# Minibinder substitutions against a phage tail terminator family protein

The target was a phage tail terminator family protein from Eubacteriales, possibly a single domain of it.

Target sequence: MNTMIDVIRAVSGLVEQVFGAPPTTKDITEGFNRPCTYVQPTLMQTSLEGGLRHDSYSIEIIRFGPRTRDGWLGLLEAQASLAETLENPIPIGSTFFLYPEEVDFDLRRNEMTLITSFDVDIFQIRPETDVTKEFMEELTIRKD

Starting binder: PIILEIKPGMSIEEIGEKAREAAKISDDVKLEISKPLSREEIVELLNQAPPPLRKQLIEYYKKQ

Predicted structure:
């Protein structure tokens, strides 16, 4: 299972639901046409203890609205829709749920931009590799 | 606090659903685990359970 790709796909579906189009795949620095939406994950923290991998990500949804009066109203409506949607867990298949936390909105009228960010936590089994496990067992035998 | 007991015969999906229902009612939900869980089962629960249960599940995982 390629967990972060699955997360991005789920968030992209949410973007399509709210904005009527999926996020763009272009790099934001290559220029863009309004309206468009970007989804940018950032790995904030990872830990591995006893084979339990715990990754914490910050997810940013960056919406560039049209530079019109209706574009501004559209951003206000989108903010309300995202706030309601992100109050609920986001299912990924039948066995995985994202729980958005620390939801934040940065609405910039002079740039006709809405930045929505939230944190998610992902847990995976990451057993010790067979090589690592064998090495540790050999060390234990030598000590005896 | 709302007590969520994990009993033999409960599926992980059932436990997750009950956990979500409990978390809507209270921020203070406690797990009582009445059967051994494998590490794989604990991680599956971690990805289905709401945040109030995560610390308890992580602590349970570390003791295995």
């Amino acid at each position: 299972m390629n967990t972060m790709i699955d997360v991005i796909r789920a968030v992209s579906g949410l973007v399509e639901q709210v904005f009527g189009a999926p996020p763009t795949t272009k790099d934001i620095t290559e220029g863009f046409n309004r309206p468009c939406t970007y989804v940018q994950p950032t790995l904030m923290q990872t830990s591995l203890e006893g084979g339990l991998r715990h990754d914490s990500y910050s997810i940013e949804i960056i919406r560039f609205g049209p530079r019109t009066r209706d574009g501004w109203l559209g951003l206000l409506e989108a903010q309300a829709s995202l706030a309601e949607t992100l109050e609920n867990p986001i299912p990924i298949g039948s066995t995985f749920f994202l729980y958005p936390e620390e939801v934040d909105f940065d609405l910039r009228r002079n740039e006709m931009t809405l930045i929505t960010s939230f944190d998610v936590d992902i847990f995976q089994i990451r057993p010790e590799t067979d090589v690592t496990k064998e090495f540790m067992e050999e060390l234990t035998i030598r000590k005896d | 606090p709302i007590i969520l007991e994990i009993k033999p015969g409960m599926s992980i999906e059932e436990i997750g659903e009950k956990a979500r229902e409990a978390a809507k009612i209270s921020d203070d939900v406690k797990l009582e685990i009445s059967k051994p869980l494998s590490r794989e089962e604990i991680v599956e629960l971690l990805n289905q359970a709401p945040p109030p249960l995560r610390k308890q599940l992580i602590e349970y995982y570390k003791k295995q």

Nothing was measured: all structures and effects on binding were predicted by a model.

## L to A at position 46, Y to L at position 61

Binder L46 rested against target L52 and F123, while binder Y61 touched target G50 and L52 and hydrogen-bonded to their backbones. Computationally, this design bound very unfavorably compared with the starting binder, which remained the running best. No reliable pose emerged, perhaps because both smaller side chains left target L52 poorly covered.

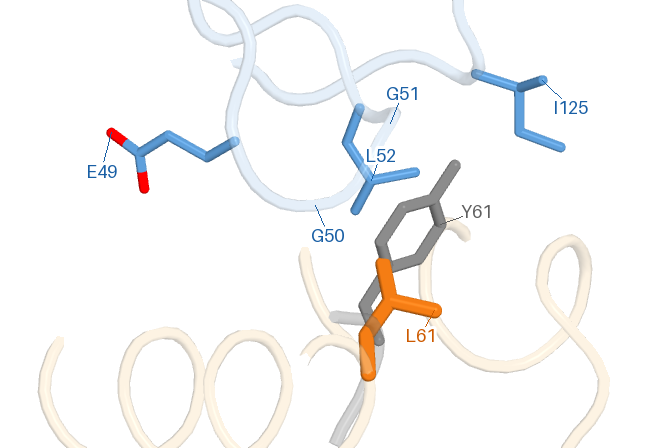
Y (gray) to L (orange) at position 61 is shown with target E49, G50, G51, L52 and I125 (blue). In every panel, a dashed line is a polar contact in that particular model; a bond that most other predictions lack is treated as absent in the text.

## E to S at position 40, L to Q at position 46

Binder E40 grazed target I125, and binder L46 met target L52 and F123. After these substitutions, predicted binding was far looser than the running best's. The binder's placement was uncertain; polar glutamine probably suited that hydrophobic patch poorly.

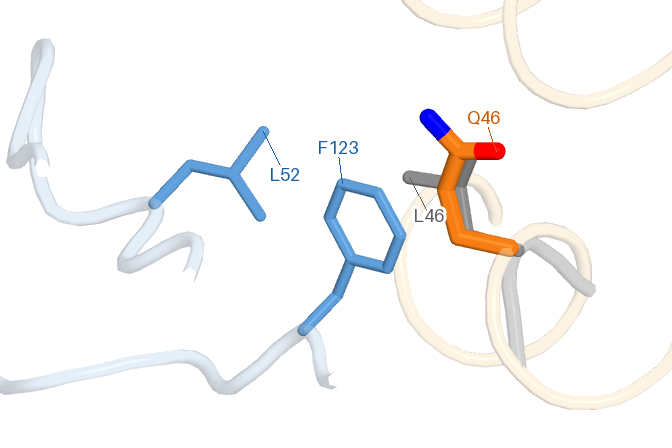
L to Q at position 46 appears with target L52 and F123.

## P to N at position 51, Y to L at position 61

Binder P51 lay against target Y99 and E101, and binder Y61 against target G50 and L52. Carrying this pair, the binder was severely impaired in modelled binding relative to the running best. It found no dependable pose, possibly from losing proline's rigidity or the aromatic ring.

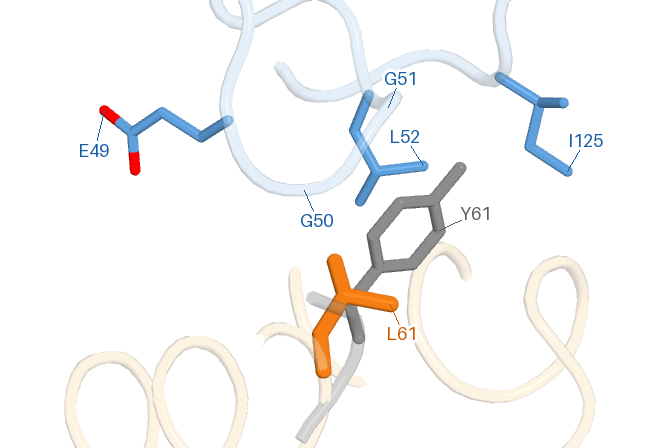
Y to L at position 61 appears with target G50, L52 and I125.

## R to H at position 54, Y to F at position 61

Binder R54 formed salt bridges with target E101 and D121 and touched F123; binder Y61 hydrogen-bonded to the target backbone. Computationally, this design bound favorably compared with the running best, and both substitutions were carried forward. Binder H54 retained only target F123, while binder F61 met target G51, L52 and I125. Nonpolar burial may have outweighed the lost polar bonds, though neither substitution was isolated.

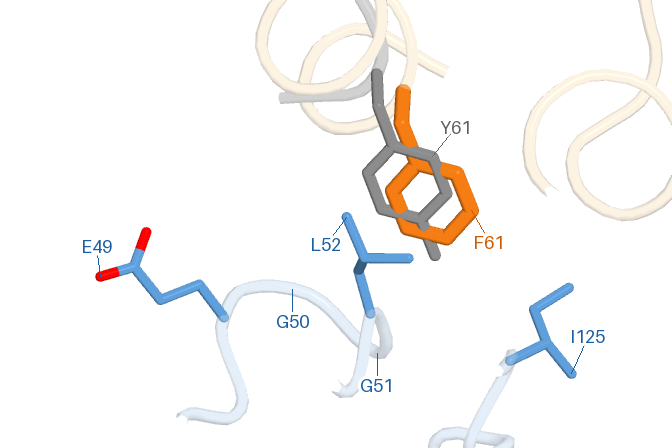
Y to F at position 61 appears with target G51, L52 and I125.

## P to K at position 51, H to R at position 54

Binder P51 contacted target Y99 and E101, and binder H54 target F123. After these substitutions, the binder was predicted to bind more loosely than the running best. Arginine regained its salt bridges, but binder K51 lost target Y99 and binder I58 lost target F123. Charge pairing apparently could not replace that packing.

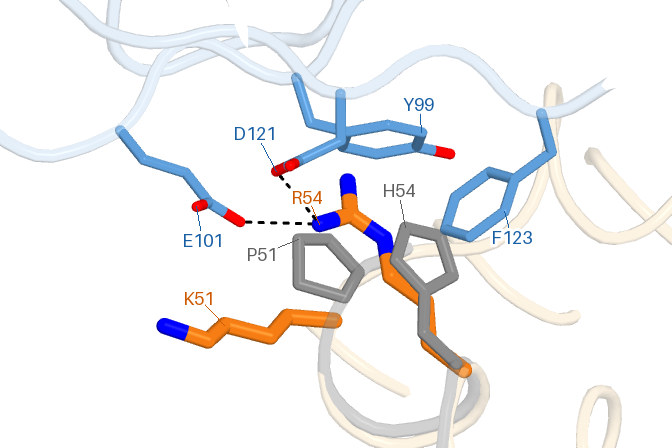
P to K at position 51 and H to R at 54 appear with target Y99, E101, D121 and F123.

## L to F at position 46, F to L at position 61

Binder L46 touched target L52 and F123; binder F61 touched target G51, L52 and I125. Carrying the swap, the binder fell far below the running best in predicted binding. No trustworthy pose resulted, suggesting that shape mattered beyond hydrophobicity.

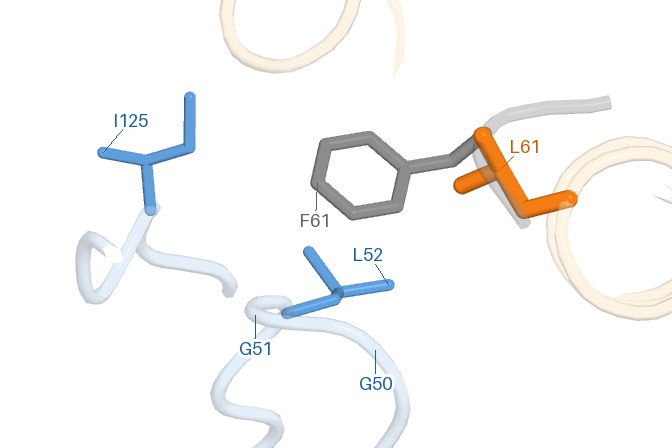
F to L at position 61 is overlaid on the earlier pose, with target G50, G51, L52 and I125.

## I to Y at position 58, K to A at position 62

Binder I58 sat against target L52 and F123, and binder K62 formed a salt bridge with target E49. Computationally, this design bound unfavorably compared with the running best. Tyrosine kept both contacts and hydrogen-bonded to the target's H54. That probably failed to offset losing the salt bridge and binder F61's contact with target I125.

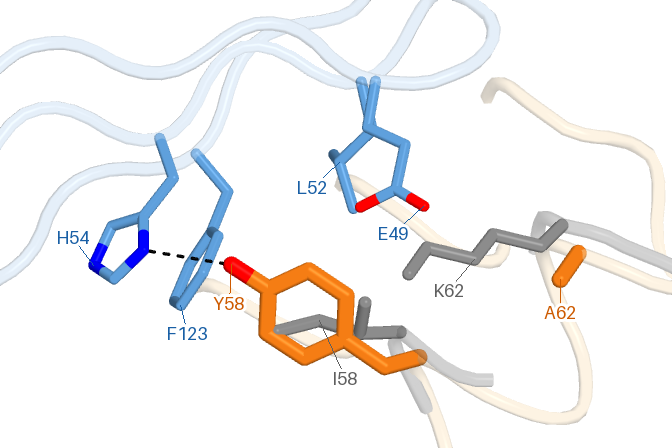
I to Y at position 58 and K to A at 62 appear with target E49, L52, H54 and F123.

## G to S at position 9, S to K at 34, A to I at 49, K to E at 55

Of these binder residues, only A49 reached the target, brushing Y99. After these substitutions, predicted binding tightened, and the design became the running best. Binder I49 also just brushed target Y99 and the others made no lasting contact, leaving the gain unexplained.

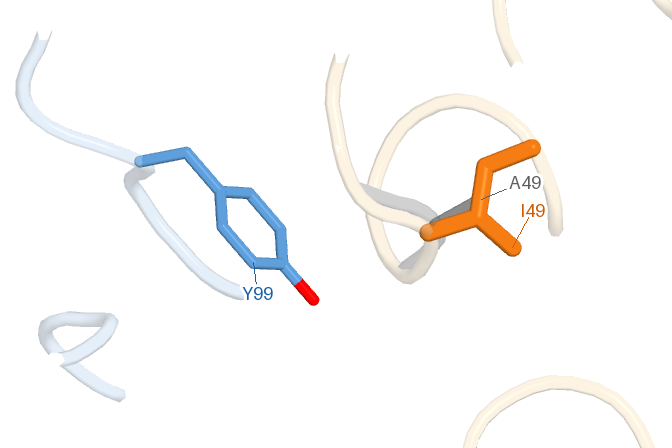
A to I at position 49 appears with target Y99.

## I to Y at position 58, F to Y at position 61

Binder I58 covered target L52 and F123, and binder F61 target G51, L52 and I125. Carrying both tyrosines, the binder was greatly impaired in computed binding relative to the running best. Both rings packed only against target L52, although binder Y61 hydrogen-bonded to the target G50 backbone. Reduced hydrophobic coverage was a plausible cause.

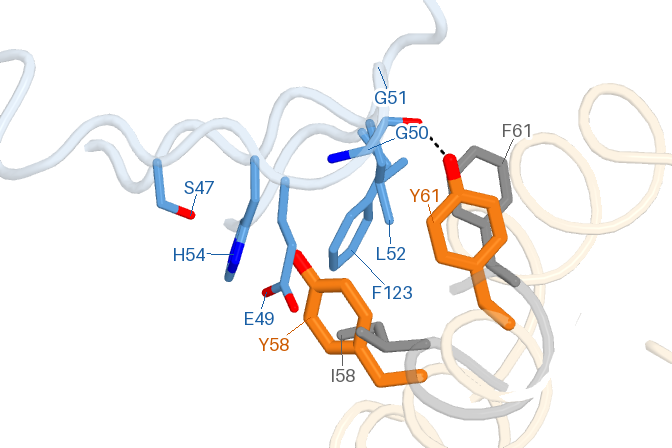
I to Y at position 58 and F to Y at 61 appear with target G50, L52 and F123.

## R to S at position 39, N to S at 47, I to A at 49, P to K at 51

Binder R39 hydrogen-bonded to the target backbone at G50, as binder N47 did at F97 and F123. Binder I49 grazed target Y99, and binder P51 met target Y99 and E101. Computationally, this design bound far less favorably than the running best. It had no credible pose, perhaps because serines were too short to reach the target backbone.

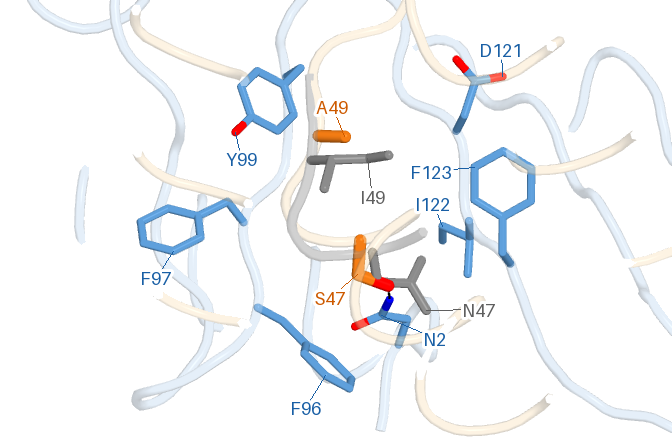
N to S at position 47 and I to A at 49 appear with target F96, F97, Y99 and F123.

## A to G at position 23, D to G at position 27

Neither binder residue consistently touched the target. After these substitutions, the binder was expected to bind about as before, and the running best stood. The glycines also stayed clear of the target, and a lost hydrogen bond between binder Q48 and target T95 seemed to matter little.

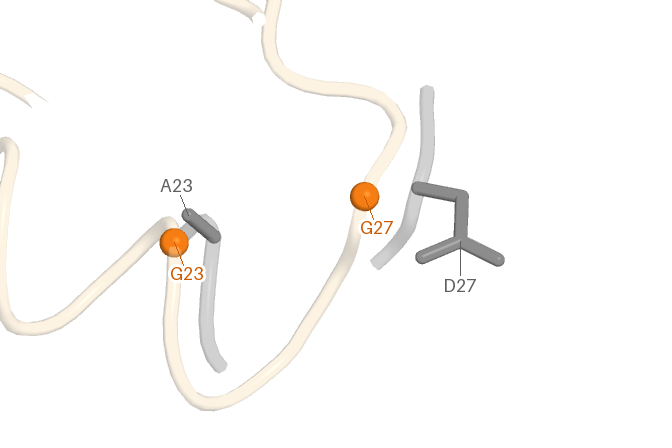
A to G at position 23 and D to G at 27 appear with no target residue nearby.

## E to L at position 40, N to V at position 47

Binder E40 leaned on target I125; binder N47 touched target F96 and F123, hydrogen-bonding to the latter's backbone. Carrying this pair, the binder was far weaker than the running best in predicted binding. Leucine kept target I125. Valine met target M1, N2 and F96 and kept the backbone bond to target F97, but lost F123, suggesting that asparagine's amide mattered.

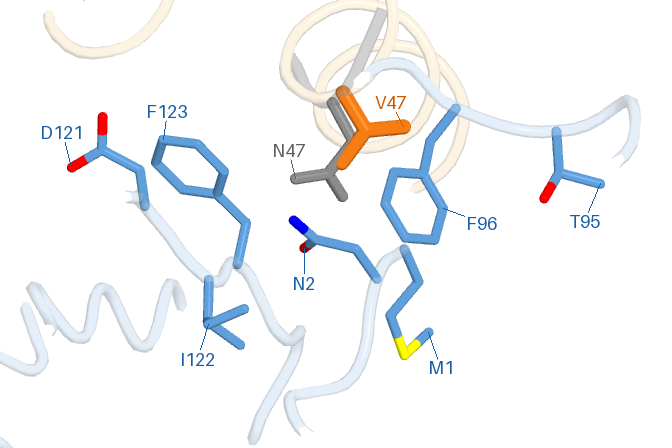
N to V at position 47 appears with target M1, N2, F96 and F123.

## R to K at position 39, H to Q at position 54

Binder R39 hydrogen-bonded to target G50, and binder H54 contacted target F123. Computationally, this design bound unfavorably compared with the running best. Glutamine kept that contact, but lysine only skimmed target G50 and I125, perhaps lacking arginine's reach. Binder I58 and F61 also lost target L52 and G51, respectively.

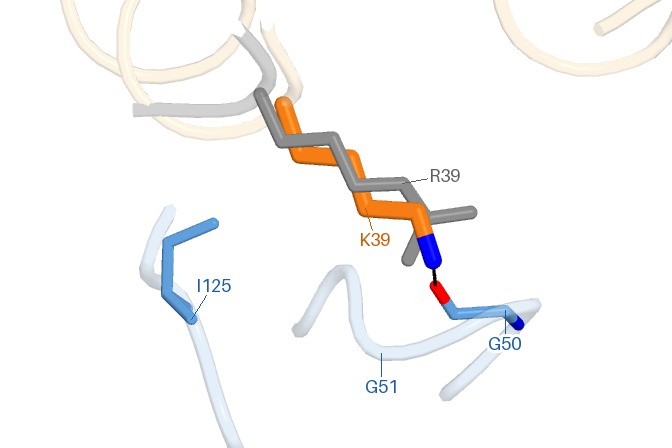
R to K at position 39 appears with target G50, G51 and I125.

## R to Y at position 20, H to I at position 54

Binder R20 lay against target F97 and Y99, and binder H54 against target F123. After these substitutions, modelled binding was much looser than the running best's. Tyrosine traded target F97 for P89, while isoleucine kept target F123. Arginine may have suited the aromatic pair better, but the contacts hardly explained so large a drop.

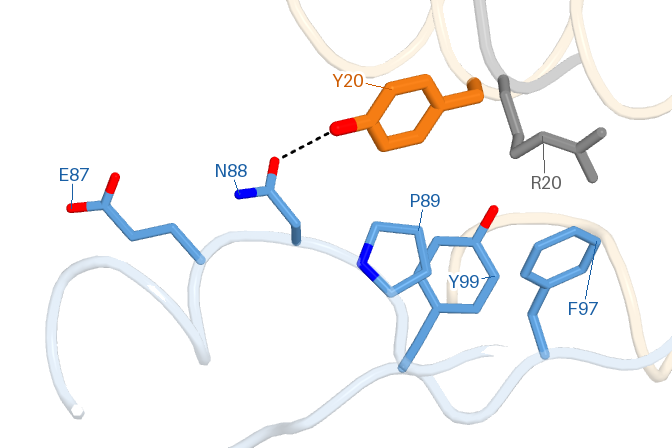
R to Y at position 20 appears with target P89, F97 and Y99.

## G to A at position 16, I to A at position 49

Binder G16 had no stable target contact, and binder I49 brushed target Y99. Carrying both alanines, the binder was improved in predicted binding and became the running best. Neither alanine added contacts, but binder R20 gained target P89, while binder Q48 lost its hydrogen bond to target T95. Replacing glycine may have steadied the first helix.

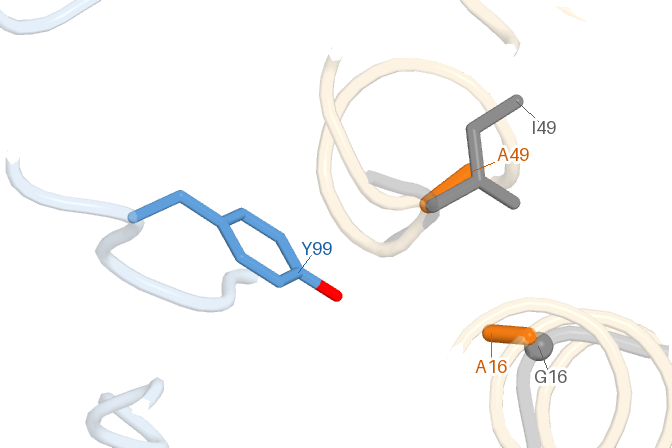
G to A at position 16 and I to A at 49 appear with target Y99.

## D to G at position 27, P to Q at position 52

Neither binder residue held a target contact. Computationally, this design bound favorably compared with the running best and replaced it. The new residues also lay off the interface, but binder H54 now reached target D121, hinting at an indirect effect.

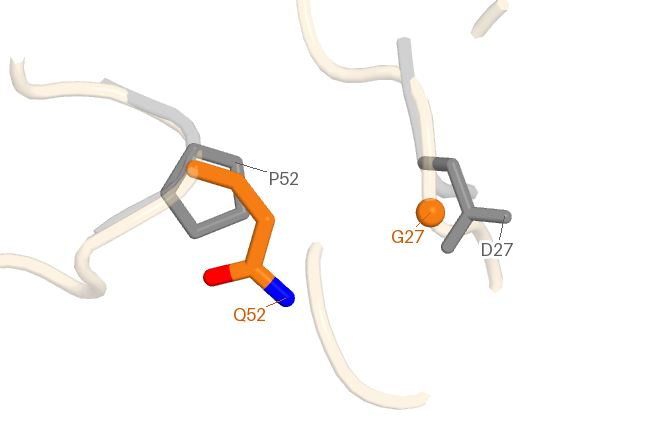
D to G at position 27 and P to Q at 52 appear with no target residue nearby.

## E to M at position 40, P to K at position 51

Binder E40 touched target I125, and binder P51 target Y99 and E101. After these substitutions, predicted binding was looser than the running best's. Methionine kept its contact; lysine bonded to target E101 and D119 but lost Y99. Binder R20 and N47 lost their links to target F97, and binder Q48 its packing against target T95, suggesting a costly shift.

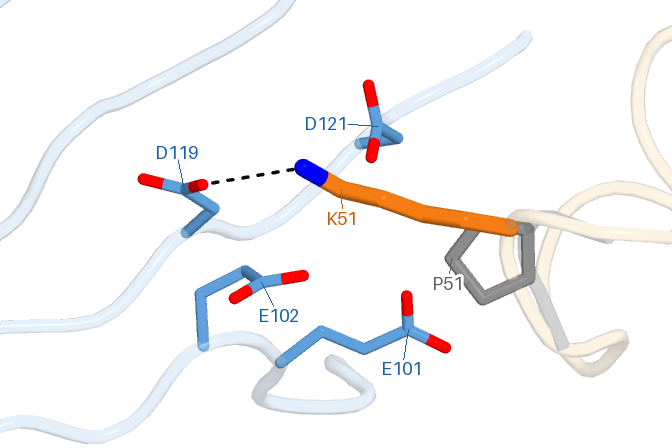
P to K at position 51 appears with target E101, D119 and D121, the old binder overlaid on the new pose.

## R to Y at position 20, P to Y at 51, H to R at 54, F to L at 61

Binder R20 and P51 flanked target Y99, binder H54 met target D121 and F123, and binder F61 met target G51, L52 and I125. Carrying these substitutions, the binder was heavily impaired in computed binding relative to the running best. No convincing pose emerged, as in every design with leucine at 61, though that substitution was never isolated.

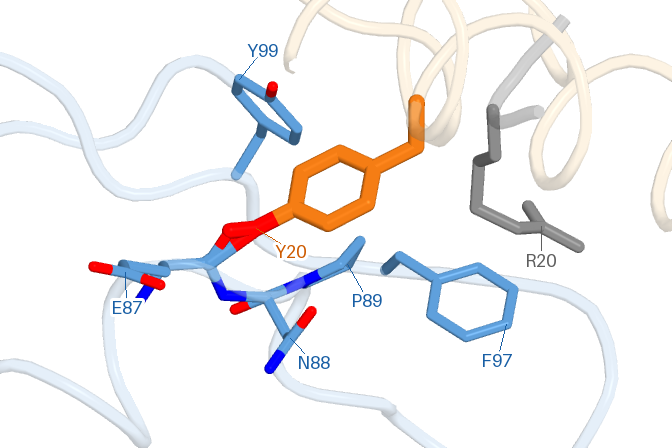
R to Y at position 20 appears with target P89, F97 and Y99.

## The overall best and what the predictions favored

The best design arose from D to G at position 27 with P to Q at 52, and was predicted to bind far better than the start, with a confidently modelled interface. It also carried the earlier substitutions that gave binder S9, A16, K34, H54, E55 and F61.

Final binder: PIILEIKPSMSIEEIAEKAREAAKISGDVKLEIKKPLSREEIVELLNQAPPQLHEQLIEYFKKQ

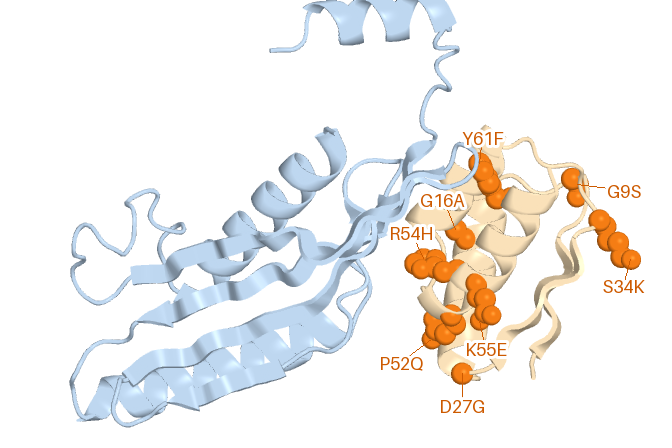
The final complex shows the target in pale blue, the binder in pale orange and substituted side chains as orange spheres.

The predictions favored closely fitted nonpolar side chains over target L52, F123 and I125: binder V43, L46, I58 and an aromatic F61, with H54 alongside. They favored hydrogen bonds to the target backbone from binder R39 and N47, packing by binder R20 and P51 around target Y99, and a positive binder K62 opposite target E49.

Substitutions always came in groups, so individual preferences remained inferences. The predictions argued against replacing binder L46, N47 or P51, against tyrosine at 20 or 58 and leucine at 61, and against gaining polar bonds at the expense of packing.